The starting design was a 77-residue helical minibinder that laid its second and third helices against a largely helical face of the target, a DUF5615 domain-containing protein from Sulfolobaceae.

Target sequence: MIPIIFDLSLKGFYKWCKKRLEYLGFEPMVTPYRYDYQIMIYAELINGIVVTTDKDFLKFKRAVVLKNDKYEKMYVRMLKEIHRILEA

Starting design: GPEVVARLLRKARADFGAARTMDESLAVASNSLDATLREYRAGHIDKAEVNFVYSKILDMLIPAFVAYLKSLRRRNQ

This is the structural model for those sequences.
Amino acid sequence: MIPIIFDLSLKGFYKWCKKRLEYLGFEPMVTPYRYDYQIMIYAELINGIVVTTDKDFLKFKRAVVLKNDKYEKMYVRMLKEIHRILEA
Amino acid sequence: GPEVVARLLRKARADFGAARTMDESLAVASNSLDATLREYRAGHIDKAEVNFVYSKILDMLIPAFVAYLKSLRRRNQ
Repeated sequence: MIPIIFDLSLKGFYKWCKKRLEYLGFEPMVTPYRYDYQIMIYAELINGIVVTTDKDFLKFKRAVVLKNDKYEKMYVRMLKEIHRILEA
Repeated sequence: GPEVVARLLRKARADFGAARTMDESLAVASNSLDATLREYRAGHIDKAEVNFVYSKILDMLIPAFVAYLKSLRRRNQ
């Protein structure tokens, strides 16, 4: 299962989409780390994808950067970015 | 109103059925959410109806994404 690692600011969105992601076969989790470099090192170690609102992550290949929006729109955008990452 | 909701869901279901790739299925999902929001802004449906349609559209996406992930696992074997 592919880990999907949410930053702490997205804990609400994580809770909303957790079961939806699990049904698809992903492993959603909230990061245990506060600093960007720790989050990305951890994600690389477990071959996960990071989901965040922090634009500093735009430079990382396996990060999804979302804008705050209605959860359903954020979810479809997240799946589009996950699909792009998995096809890279 | 209920007629608009039924129309939105019928169109989304047809569009998902016609999609051949994961990119197309994701585009259908995105377009269906946008169409729903347009009906809300036009006053044809209320917020509860938006939430209902959104939930159904996301449910329709599940089989396509599950099939995609299954096929991805086969490619990587």

Helix 2 ran along the target's Lys73, Val76, Leu79, Lys80 and His83. Helix 3 covered a hydrophobic patch around target Leu24 and Phe26 and reached Glu87 at its far end. All structures and binding changes described here came from computational prediction, and none was measured. Each step applied a few swaps to the best design so far and was judged against it.

The first step changed binder leucine 26, tyrosine 54 and leucine 72 to alanine, and predicted binding was essentially unchanged. Ala26 kept target Lys80 but lost Leu79 and His83, Ala54 lost target Lys70, and Ala72 traded target Leu86 for Glu87. New packing by binder Met22 and Leu61 may have compensated. The starting design was retained.

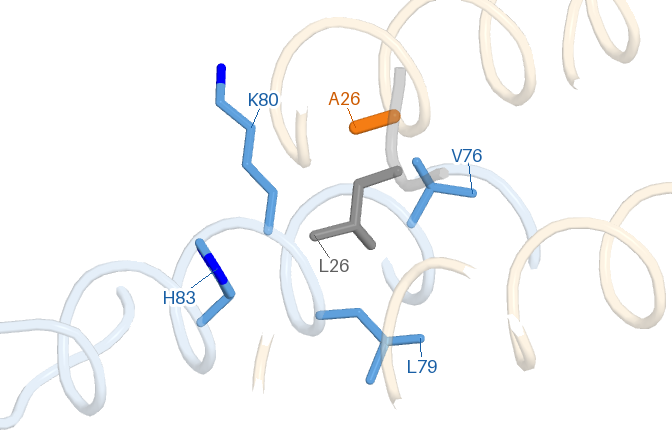
Leucine 26 (gray, old) to alanine (orange, new), with target Val76, Leu79, Lys80 and His83 in blue. Here and below, any dashes link polar atoms that lie close in one sampled model; only those that persist from model to model count as bonds in the text.

Swapping aspartate 23 to asparagine, leucine 26 to tyrosine and leucine 33 to isoleucine, all in helix 2, was predicted to impair binding severely. Tyr26 added hydrogen bonds to target His83 and the Leu79 backbone, but Asn23 lost its predecessor's bond to His83 and Ile33 no longer reached target Val76. These modest differences did not readily explain so large a decline, and the swaps were dropped.

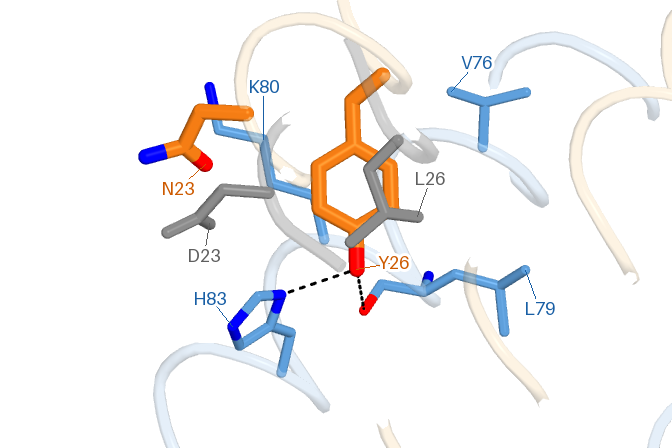
Leucine 26 to tyrosine and aspartate 23 to asparagine, beside target Leu79, Lys80 and His83.

With leucine 37 changed to tyrosine and leucine 61 to lysine, the predicted effect was strongly negative. The leucines had only grazed target Lys73 and Leu79, respectively, yet the variant could not be placed reliably and was discarded. Burying a lysine's charge near hydrophobic Leu79 may have been costly, although the bulkier tyrosine could also have contributed.

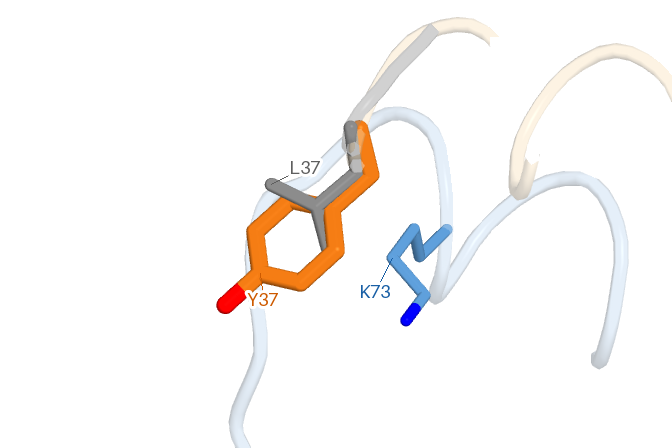
Leucine 37 to tyrosine near target Lys73, with the variant laid onto the earlier design's pose.

Next came leucine 37 to glutamate, tyrosine 54 to lysine and isoleucine 62 to aspartate, which together were expected to enhance affinity greatly. In helix 3, Ile62 had simply rested against target Leu24. Asp62 formed a salt bridge with target Arg20 and a hydrogen bond to Tyr75, while fitting against Tyr23, Leu24 and Tyr75. Binder Ser55 also gained a backbone hydrogen bond with that arginine. Lys54 still met target Glu72, and Glu37 had no stable partner. A carboxylate satisfying both a positive charge and a hydroxyl seemed the likeliest cause, though it was not tested alone. All three swaps were carried forward.

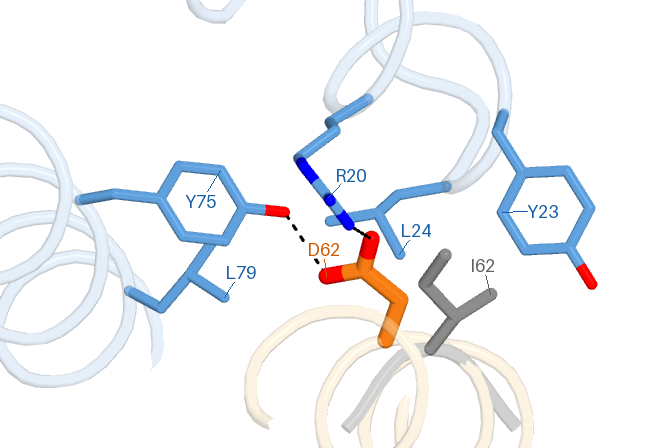
Isoleucine 62 to aspartate, among target Arg20, Tyr23, Leu24 and Tyr75.

A variant changing serine 30 to isoleucine and proline 63 to glutamate was predicted to bind more tightly. Ile30 settled against target Val76, which the serine had scarcely reached, and binder Leu61 joined it there, although helix 2 lost some contact with target His83. Position 63 had no lasting target contact in either form, but removing a proline may have steadied helix 3. This became the best design so far.

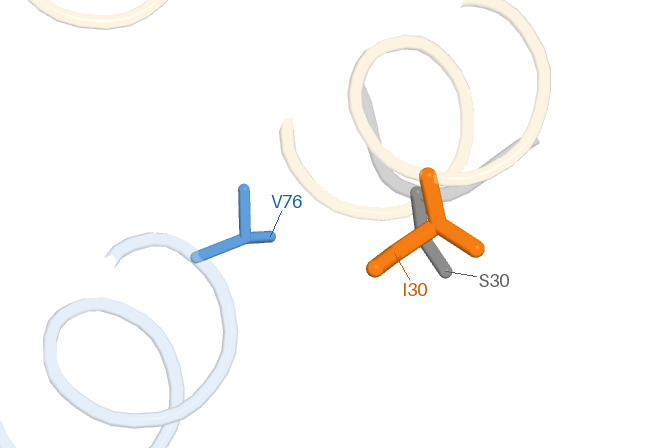
Serine 30 to isoleucine, next to target Val76.

Changing leucine 33 to tyrosine, leucine 58 to isoleucine and aspartate 62 to tyrosine sharply reduced predicted binding. No dependable pose emerged, so the cause could only be inferred. Tyrosine could not reproduce the salt bridge to target Arg20, and a β-branched isoleucine might have fitted poorly where Leu58 had nestled among target Trp16, Arg20, Glu72 and Tyr75. The variant was set aside.

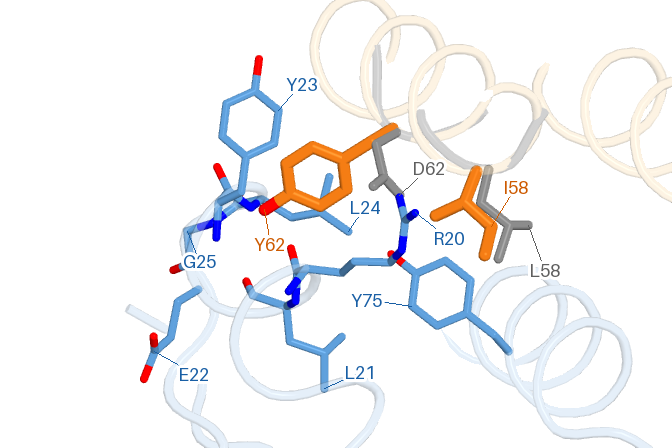
Aspartate 62 to tyrosine and leucine 58 to isoleucine, overlaid on the earlier pose near target Arg20, Tyr23, Leu24 and Tyr75.

The predicted effect of glycine 17 to alanine with aspartate 23 to serine was neutral. Position 17, in helix 1, did not engage the target, and position 23 only brushed target His83 before and after. Binder Leu26 regained its contact with that histidine without evident benefit, and neither swap was kept.

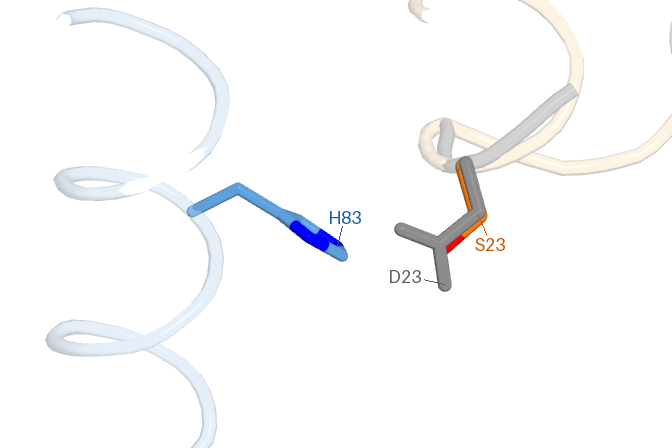
Aspartate 23 to serine, beside target His83.

Aspartate 23 to serine was then paired with asparagine 51 to aspartate, leaving predicted binding about the same. Asn51 had lacked a steady partner, whereas Asp51 brought a negative charge close to target Glu72. Any repulsion was apparently small or offset, and the best design so far stood.

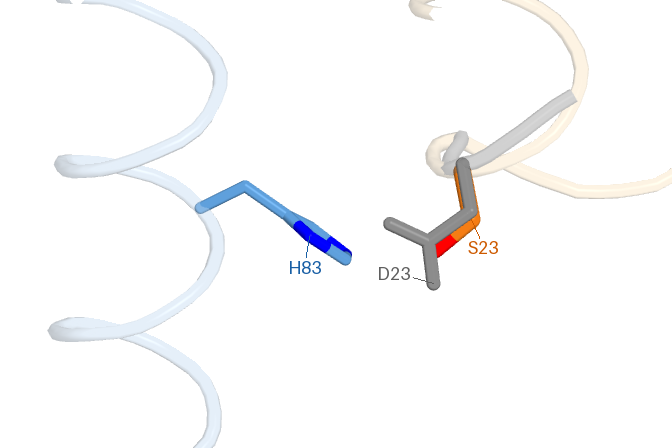
Target His83 with the binder's aspartate 23 to serine swap.

Combining aspartate 23 to serine, glutamate 37 to aspartate and asparagine 51 to aspartate made no appreciable difference to expected affinity. Binder Glu37 had by now formed a salt bridge with target Lys70, and the shorter aspartate preserved it, suggesting that the flexible lysine could accommodate either acid. The other swaps behaved as before, and none was adopted.

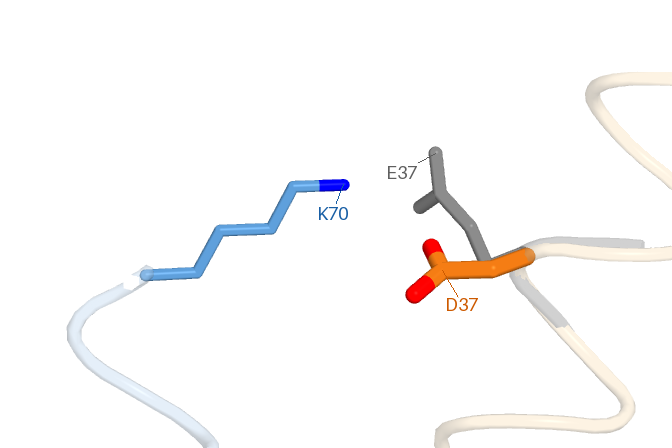
Glutamate 37 to aspartate, near target Lys70.

The next step changed glutamate 37 to leucine, lysine 54 to tyrosine and serine 55 to glycine, and the variant was predicted to bind more weakly. Leu37 gave up the salt bridge to target Lys70. Gly55 kept the backbone hydrogen bond with target Arg20 but lacked the serine's side-chain bond, and glycine may also have loosened the helix. Tyr54 still lay against target Glu72 and removed a like charge near Lys70, which seemingly did not make up for the losses. The swaps were rejected.

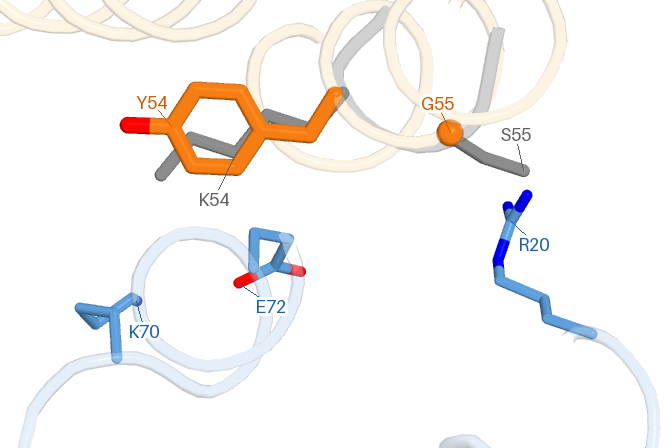
Lysine 54 to tyrosine and serine 55 to glycine, with target Arg20, Lys70 and Glu72.

Swapping aspartate 23 to serine, isoleucine 30 to aspartate and phenylalanine 52 to arginine was predicted to improve binding. Asp30 exchanged hydrophobic contact with target Val76 for a salt bridge to Lys73, and binder Leu33 came to rest against the same lysine. Ser23 still only skimmed target His83, and position 52 had no stable target contact before or after. The new charge pair was a plausible explanation, though an indirect effect of Arg52 could not be excluded. All three swaps were retained.

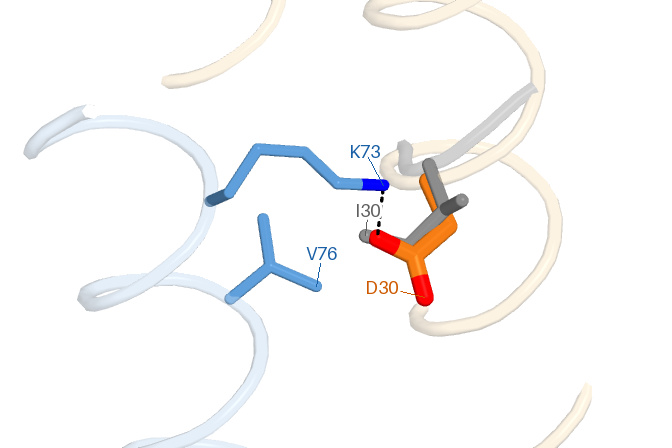
Isoleucine 30 to aspartate, beside target Lys73 and Val76.

For aspartate 30 to glutamine, aspartate 62 to leucine and tyrosine 68 to glutamine, the predicted effect was large and negative. The swaps removed the acids paired with target Lys73 and Arg20, along with the ring that had lain against target His83 and hydrogen-bonded to Glu87. The variant's placement was too uncertain to show which loss mattered most, and it was abandoned.

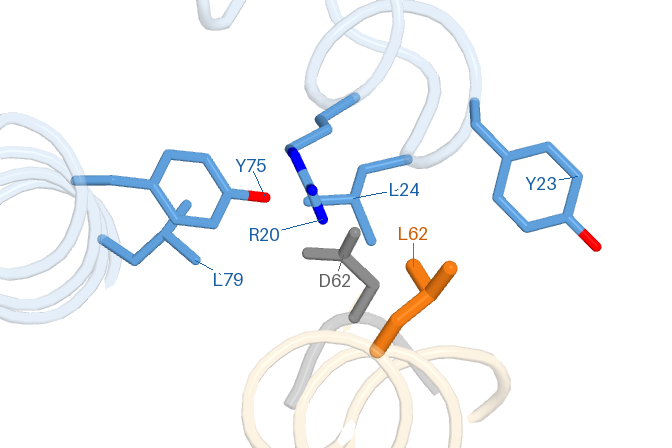
Aspartate 62 to leucine, among target Arg20, Tyr23, Leu24 and Tyr75.

Changing aspartate 34 to alanine, aspartate 62 to serine and phenylalanine 65 to glutamine was expected to reduce affinity substantially. Target Lys73 lost its salt bridges to binder positions 34 and 30, and Ser62 retained only a contact with target Tyr23. Gln65 hydrogen-bonded to target His83 but no longer covered Phe26 and Leu79. Losses of charge pairing and hydrophobic burial probably both contributed, and the swaps were not kept.

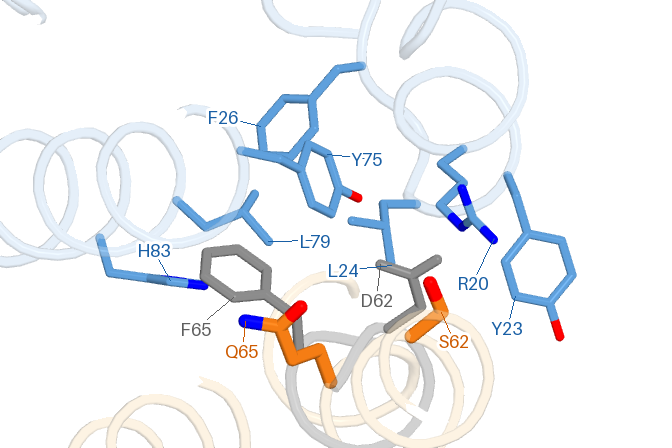
Aspartate 62 to serine and phenylalanine 65 to glutamine, with target Arg20, Tyr23, Phe26, Leu79 and His83.

Predicted binding held level when leucine 26 was swapped to alanine and serine 55 to leucine. Ala26 again touched only target Lys80, while Leu55 kept just the backbone hydrogen bond with target Arg20. The serine hydroxyl thus appeared dispensable, although a renewed salt bridge from binder Glu37 to target Lys70 may have masked a cost. The best design so far remained in place.

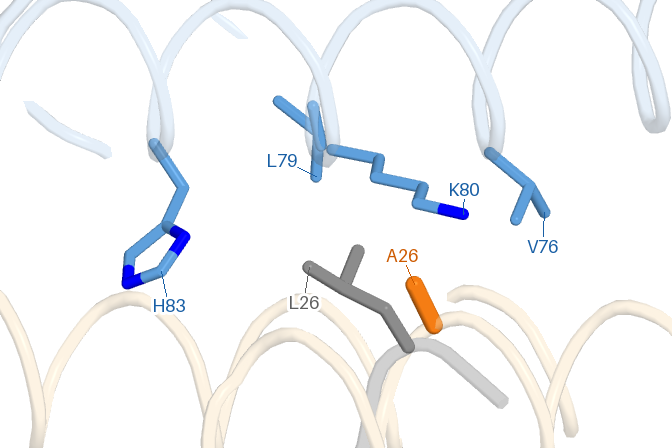
Leucine 26 to alanine, facing target Val76, Leu79, Lys80 and His83.

A variant with serine 23 changed to asparagine and lysine 54 to histidine was predicted to bind about equally well. Asn23 stayed at the fringe of target His83, and His54 leaned on target Glu72 as lysine had, suggesting that this contact needed no full positive charge. Neither swap was carried forward.

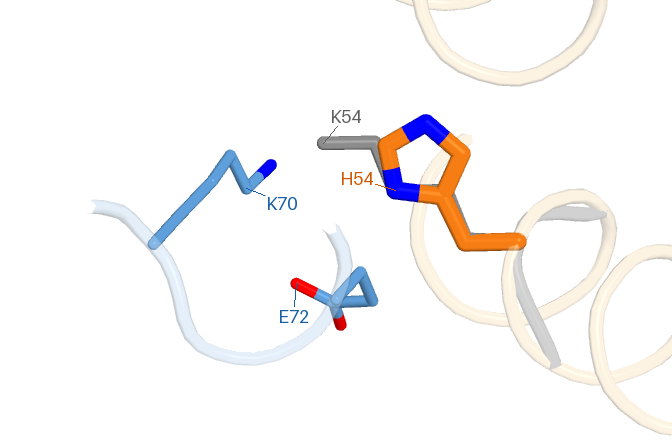
Lysine 54 to histidine, near target Lys70 and Glu72.

Methionine 22 to isoleucine, serine 23 to leucine and leucine 26 to glutamine together had a neutral predicted effect. Ile22 and Leu23 both rested on target His83, while Gln26 lost that contact but hydrogen-bonded to the target's Leu79 backbone. This end of helix 2 seemed to accept varied chemistry, and the swaps were not taken up.

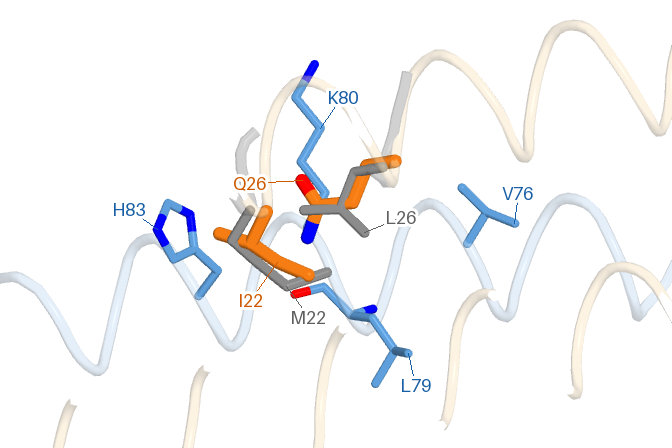
Leucine 26 to glutamine and methionine 22 to isoleucine, beside target Leu79, Lys80 and His83.

Swapping leucine 26 to isoleucine and leucine 72 to proline left expected affinity much as it was. Ile26 lost target Leu79, and Pro72 no longer reached target Leu86. Proline usually disrupts a helix, but was perhaps tolerated so near the binder's end. The best design so far was kept.

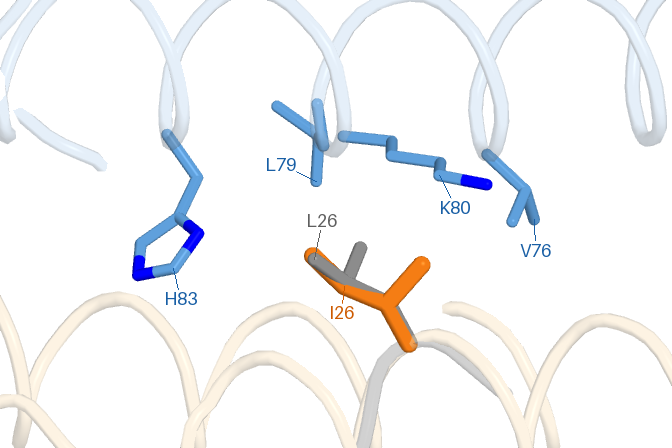
Leucine 26 to isoleucine, with target Leu79, Lys80 and His83.

With leucine 26 changed to tyrosine, glutamate 37 to glutamine and valine 66 to arginine, predicted binding was effectively unchanged. Tyr26 reached target Val76 and hydrogen-bonded to His83 and the Leu79 backbone, while Gln37 lay against target Lys70. Arg66 hydrogen-bonded to target Tyr23 but lost Leu24, and binder Asp62 lost its packing against both. Gains and losses may have cancelled, and the swaps were not adopted. The result also suggested that Tyr26 alone had not caused the decline in the second step.

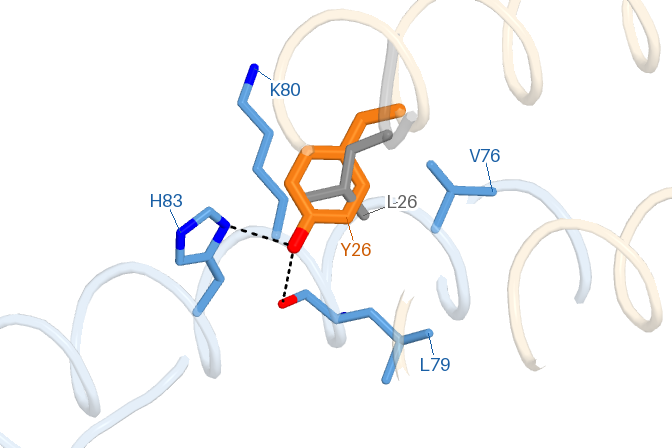
Leucine 26 to tyrosine, facing target Val76, Leu79, Lys80 and His83.

The best design overall came from the eleventh step and was predicted to bind far more tightly than the starting design, with a confidently modelled interface. It differed from the start by Ser23, Asp30, Glu37, Arg52, Lys54, Asp62 and Glu63.

Final design: GPEVVARLLRKARADFGAARTMSESLAVADNSLDATEREYRAGHIDKAEVNRVKSKILDMLDEAFVAYLKSLRRRNQ

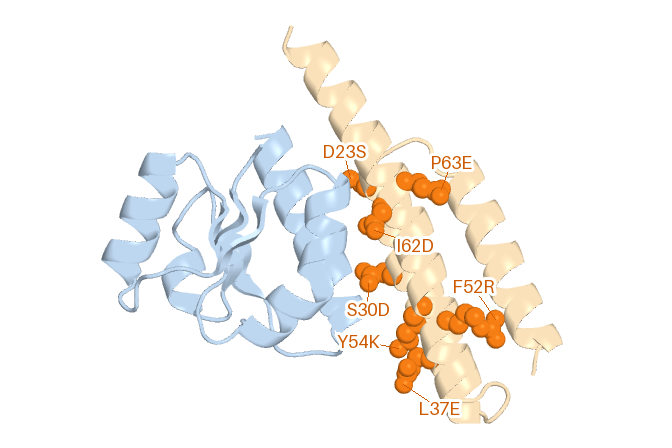
The whole final complex, with the target pale blue, the binder pale orange and side chains that differ from the start as orange spheres.

Taken together, the predictions favored a hydrophobic core flanked by acids facing the target's basic residues. The strongest case was for binder Asp62, engaging target Arg20 and Tyr75, with binder Asp59 sharing the arginine. Every variant that replaced Asp62 fared far worse, though each carried other swaps. On helix 2, the favored arrangement paired Asp30 and Asp34 with target Lys73. Nonpolar binder residues Leu58, Leu61, Phe65 and Leu69 covered target Trp16, Leu24, Phe26, Val76 and Leu79, while binder Tyr68 offered a ring to target His83 and a hydrogen bond to Glu87.

Binder positions 22, 23, 26, 51, 54 and 72 tolerated other side chains, and extra hydrogen bonds from position 26 brought no predicted gain. Subject to the same caution about combined swaps, the predictions argued against removing the acids facing target Arg20 and Lys73, placing charged or polar side chains at binder positions 61 and 65, or introducing glycine at position 55 of helix 3.